Biochemist: The target is an aminoglycoside phosphotransferase domain-containing protein from Actinosynnema sp. ALI-1.44: MVHNDFSPHNLLVDTSGTLTGILDFGDVVRTAVVFDLAIALSNLLRADAEDLWAAPLAWLRGYVRVRPVPDEELALLPLLCTARLVQRALIASWRAQRDPARAAYVLSHASRDWATAHAARTGLDTTADRILEVRR

The starting nanobody, numbered sequentially, is: QVQLVESGGGLVQAGGSLRLSCAASGITGPFLAMAWYRQDPGKQRALVARILRFGSTKYDDSVKGRFTISRDNAKNTVHLQMNSLKPEDTAVYYCNAEDGTTQPDYWGQGTQVTVSS

Predicted complex (target, then binder):
Amino acid sequence: MVHNDFSPHNLLVDTSGTLTGILDFGDVVRTAVVFDLAIALSNLLRADAEDLWAAPLAWLRGYVRVRPVPDEELALLPLLCTARLVQRALIASWRAQRDPARAAYVLSHASRDWATAHAARTGLDTTADRILEVRR
Amino acid sequence: QVQLVESGGGLVQAGGSLRLSCAASGITGPFLAMAWYRQDPGKQRALVARILRFGSTKYDDSVKGRFTISRDNAKNTVHLQMNSLKPEDTAVYYCNAEDGTTQPDYWGQGTQVTVSS
């Protein structure tokens, strides 16, 4: 298990964005699972899809049948997916500044990540409700 | 033990408004869904409005645009704002809560809404 101390996955926040907790050792293991889920789901999100969340939710439905995930963690996935895409786009933009010869290529990939992040940010609460109903 | 307590029912003239409220006790986290059902004499309870934990709603077609369901997760309360009331809205209204498990739903005792011509 790898612990990343500088990302938001070390912190717990409520729906208003207020810090509500600090992870203990057991929570680090469960938090790493939800971040791995967010990475997997973010890779299935496509801004050009008719339903942005259809493929990710179908995959998640299969996952939770095998490995149960607490509601509080599942509800975070829309935000975590959005954050993951923003992080990836920012890293790409930083790399484009360091390598002008590849900037157009790198920025075109970052542009897709920005578009997907904007699409995923729309309707976060609606998506959270869809995710919580996946187990039914 | 979970309890749902309704309030806000009563007698109102057609075109008027009522606000139903339901408070849950005996639970520490928010329900998956909360809802209002109505029951007419001799009929089964019918969904009027349902709201999920993060605000997604569903309404019976007959009340769309007139009724608004809302919830406060911190207080485990649900409200039904009933505007432009009609005599056919007369019924007993029940609060319902789903906790997202295999447990049966929780129900309140019901509150009478009577809309006069």

Where does it sit?

Structural biologist: On a largely acidic patch of helices and loops. The binder's CDR2 lies against target D129 and L132, while its CDR1 and CDR3 reach target R136. All structures and binding effects here are computed predictions, not measurements.

Biochemist: The start is our reference. Binder L52 packs against target D129 and E133, while R53 and E98 form salt bridges with target D71 and R136. Is L52M, R53L and E98K a favourable combination?

Structural biologist: No, it is predicted to be unfavourable, and no reliable pose emerges. Removing both bridges and putting lysine near an arginine may be responsible.

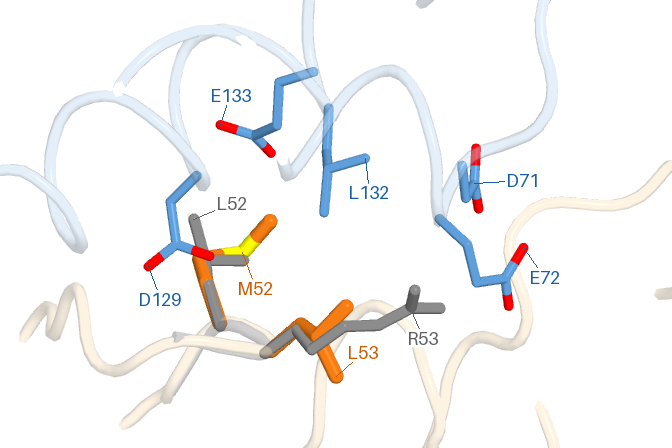
R53L and L52M on the reference pose near target D71, D129 and E133, with old side chains gray, new ones orange and target residues blue. In every panel, a dashed line is a polar contact in that particular model; the text follows the consensus of the predictions, so the two can differ.

Biochemist: In CDR3, D99 and T101 make no lasting contact. Before I order D99E with T101M, does it hurt binding?

Structural biologist: Yes, predicted binding suffers. The pose is uncertain, and the contacts offer no explanation.

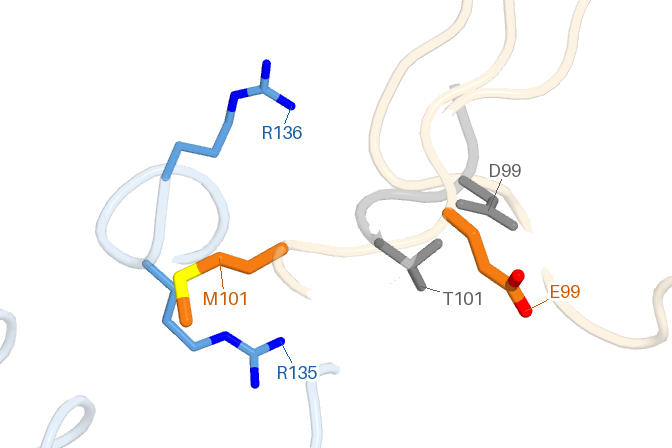
T101M and D99E with target R135 and R136.

Biochemist: Beside L52, F54 packs against target A75, D125, A128, D129 and L132, and S56 hydrogen-bonds to D129. Could L52F, F54W and S56T weaken the interaction?

Structural biologist: Yes, they likely weaken it, leaving no dependable pose. Three larger side chains may crowd CDR2 against the helix.

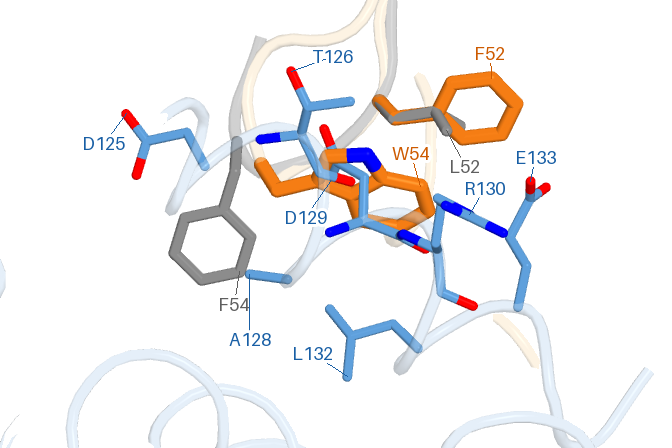
F54W and L52F on the reference pose near target D125, D129 and L132.

Biochemist: P104, like T101, has no steady partner. Is T101M with P104A a gain-of-binding mutant?

Structural biologist: No, predicted binding is about unchanged, so the reference stays. M101 reaches target D71, apparently to little benefit, and A104 finds no partner.

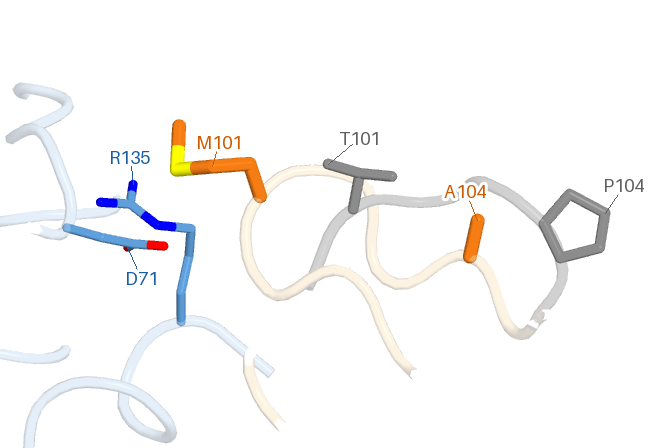
T101M and P104A with target D71 and R135.

Biochemist: In CDR1, L32 packs against target L132 and R136. Does L32I, together with T101M and P104A, raise, lower or preserve binding?

Structural biologist: It raises predicted binding, and this mutant becomes the reference. I32 only grazes target D71 and R136, M101 packs against P70 and D71, and binder R53 trades its bridge to D71 for one to E72. Since the other two replacements were neutral together, L32I seems decisive here, perhaps because its branched shape lets the loops resettle.

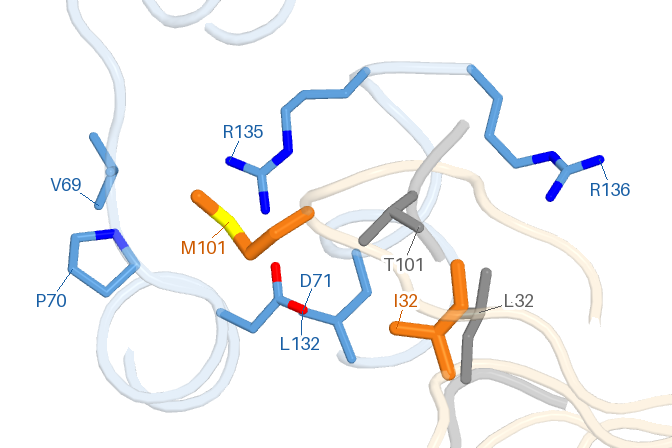
L32I and T101M with target P70, D71, L132 and R136.

Biochemist: Besides those I32 and R53 contacts, binder R50 bridges to target E133, close to R136. Would I32N, R50L and R53K destabilise the complex?

Structural biologist: Yes, it is likely much less stable, with no trustworthy pose. Losing one positive charge and shortening another plausibly suits this acidic surface poorly.

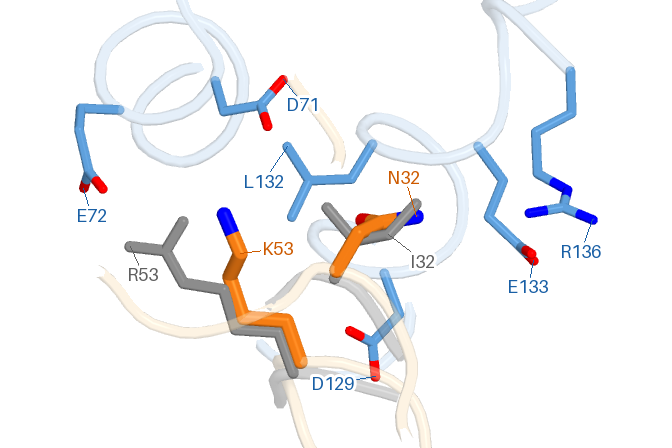
R53K and I32N on the reference pose near target E72, L132 and R136.

Biochemist: L52 still rests on target D129 and E133, and binder D99 lies near the like-charged D71. Is L52G with D99E favourable?

Structural biologist: Yes, by prediction, and both join the reference. G52 scarcely meets D129, E99 makes a backbone hydrogen bond with target R136, and M101 gains target R135. Binder I32 and E98 also pack against R136. Less bulk in CDR2 or relief of repulsion could explain it, though D99E was also in an earlier losing pair.

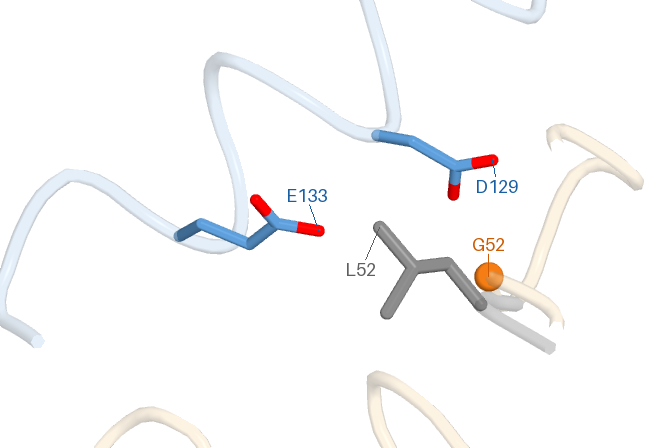
L52G with target D129 and E133.

Biochemist: Binder D105 now forms a salt bridge with target R136. Before D105N goes on the order sheet, does it hurt binding?

Structural biologist: No, it is predicted to help, and enters the reference. N105 has no steady contact, and I32, E98 and E99 loosen their hold on R136. However, M101 gains packing on target P68 and a backbone hydrogen bond with D71. Shedding negative charge near an acidic site may let CDR3 settle better.

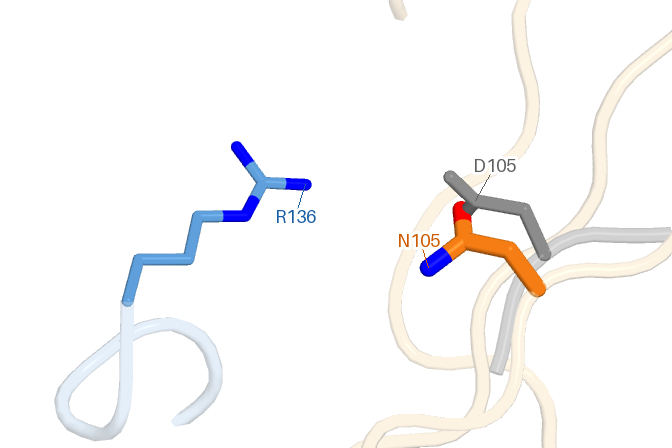
D105N with target R136.

Biochemist: Binder G100 makes a backbone hydrogen bond with target D71. Could G100K weaken the interaction?

Structural biologist: Yes, it likely weakens it greatly. K100 bridges to D71 but approaches the positive R135, and M101 loses its contacts with P68, D71 and R135. A side chain here seems to displace its neighbour.

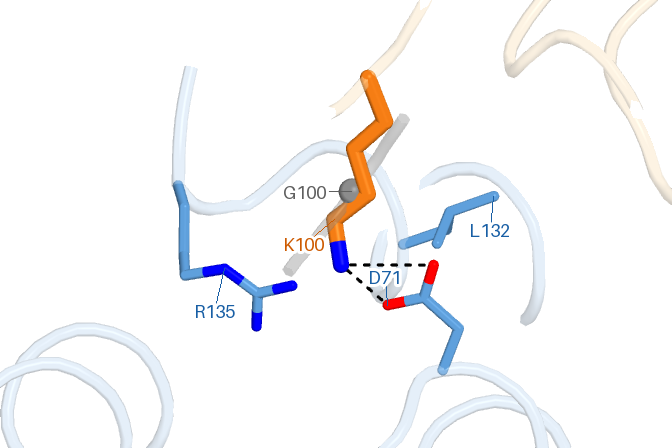
G100K with target D71, L132 and R135.

Biochemist: R50 now packs against target R136, R53 bridges to E72, and G100 bonds to D71. Do R50K, R53K and G100R together gain binding?

Structural biologist: No, they bring a large predicted loss, and the pose shifts. K50 bridges to target E133 and R100 to D71, but K53 misses E72, binder E98 swaps R136 for R135, and M101 loses P68 and its D71 bond. The new bridges apparently cannot repay that disruption.

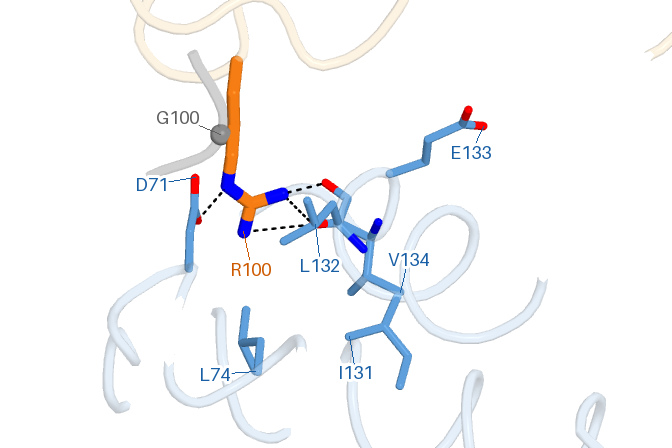
G100R with target D71, L132 and E133.

Biochemist: Binder Q103 packs against target R135. Does Q103Y raise, lower or preserve binding?

Structural biologist: It lowers predicted binding. Y103 hydrogen-bonds to the backbone of target L132, R135 and R136, yet M101 again loses P68 and its D71 bond. The ring may gain its contacts by pulling CDR3 out of position.

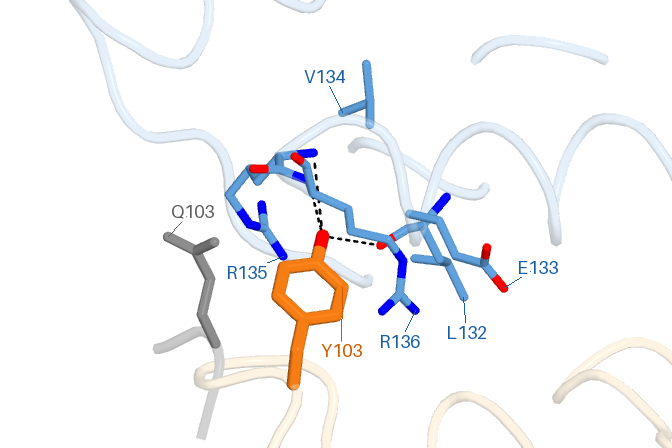
Q103Y with target L132, R135 and R136.

Biochemist: Back to G100 and its backbone bond with D71. Would you expect G100N to destabilise the complex?

Structural biologist: Yes, it is likely destabilised, though less than with lysine. N100 hydrogen-bonds to target D71 and the L132 backbone, but M101 loses P68 and its D71 bond. Even a modest neutral side chain seems to disturb a loop shape that glycine permits.

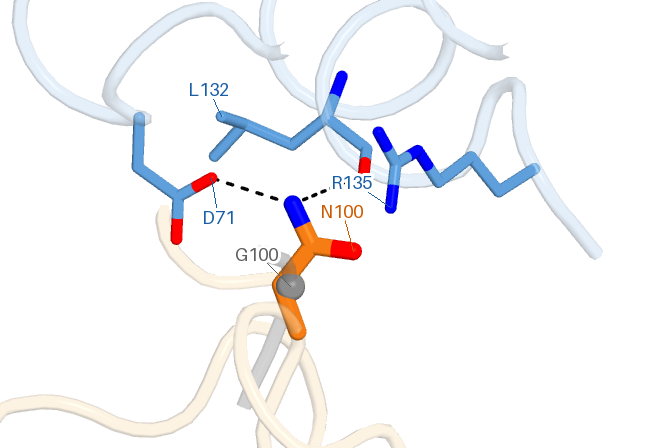
G100N with target D71, L132 and R135.

Biochemist: E98 bridges to target R136, and M101 touches P68, D71 and R135. Is E98S with M101S favourable?

Structural biologist: It is predicted to be neutral, so the reference stands. Both serines only brush the target. Neither original side chain looks essential, so the earlier losses may reflect loop shape more than methionine packing itself.

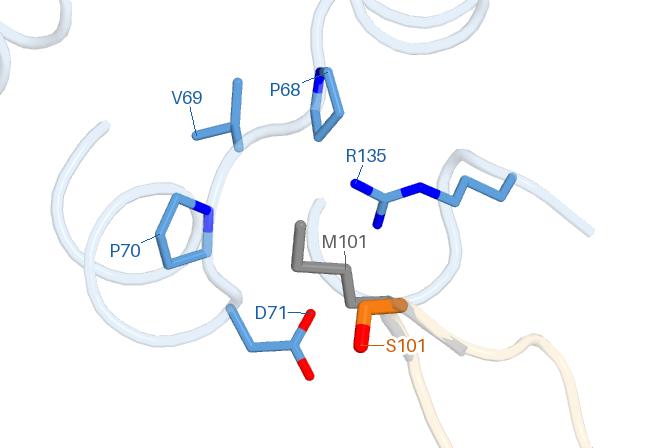
M101S with target P68, D71 and R135.

Biochemist: F54 lies between target A75 and L132, while G55 and G100 make backbone bonds with D129 and D71. Before I order F54W, G55K and G100F, do they hurt binding?

Structural biologist: Yes, predicted binding suffers badly, and no convincing pose remains. Enlarging F54 and replacing two interface glycines probably overcrowds the site, though no one replacement can be blamed.

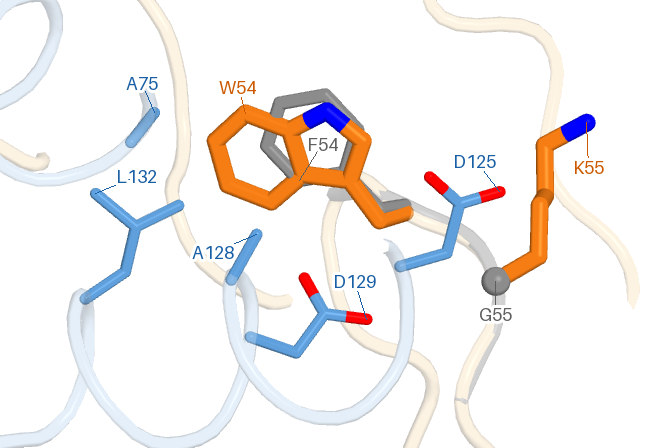
F54W and G55K on the reference pose near target A75, D129 and L132.

Biochemist: R53 holds target E72, D129 and L132, and M101 holds P68, D71 and R135. Could R53L with M101Y weaken the interaction?

Structural biologist: Yes, it likely weakens it sharply. L53 keeps D129 and L132 but cannot bridge to E72, while Y101 keeps P68 and D71 but loses R135. I suspect the missing charge, although the tyrosine may contribute.

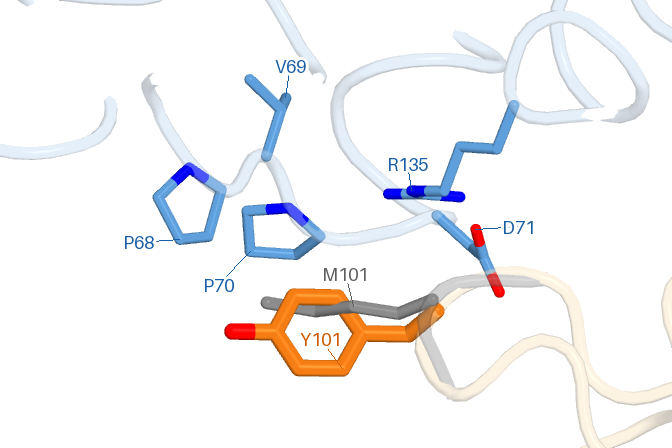
M101Y with target P68, D71 and R135.

Biochemist: I32 now packs against target L132 and E133, G55 bonds to D129, and Q103 touches R135. Is I32H, G55K and Q103W a gain-of-binding mutant?

Structural biologist: No, it is expected to lose much of its binding, and its pose is unresolved. Added bulk in all three loops may prevent a close fit.

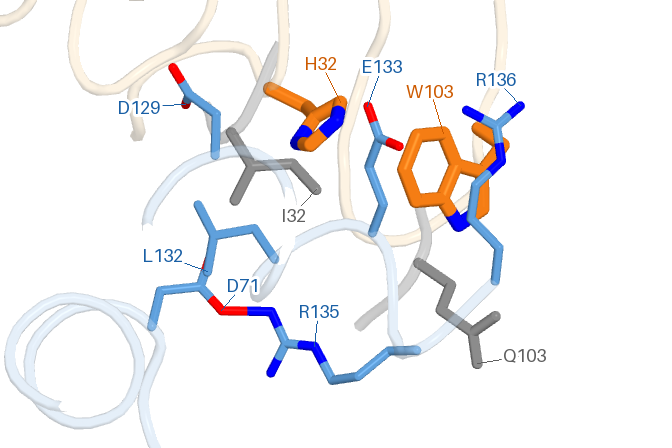
I32H and Q103W with target L132, E133, R135 and R136.

Biochemist: Which design is best overall?

Structural biologist: The reference carrying L32I, L52G, D99E, T101M, P104A and D105N. It is predicted to bind far better than the start, with moderate confidence in its interface: QVQLVESGGGLVQAGGSLRLSCAASGITGPFIAMAWYRQDPGKQRALVARIGRFGSTKYDDSVKGRFTISRDNAKNTVHLQMNSLKPEDTAVYYCNAEEGMTQANYWGQGTQVTVSS

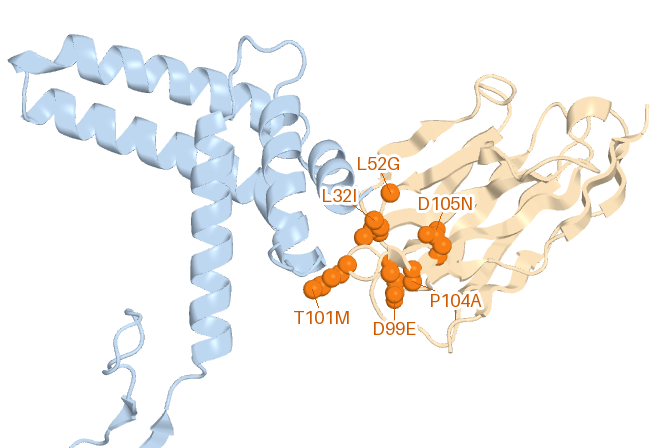
The final complex, with the target pale blue, the binder pale orange and side chains changed from the start as orange spheres.

Biochemist: What does this target want from a binder?

Structural biologist: The predictions favour a CDR2 anchor: arginine at 53 reaching target E72, phenylalanine at 54 against A75, A128 and L132, and small residues at 55 and 56 bonding to D129. Those positions changed only in combinations, so their individual roles are inferred. Isoleucine suits 32, and glycine is accommodated at 52.

In CDR3, the predictions favour glycine at 100 against target D71, glutamine over tyrosine at 103, and neutral asparagine over aspartate at 105, while 98 and 101 tolerate serine. Avoid crowding CDR2, replacing R53, or buying extra contacts with side chains that displace CDR3.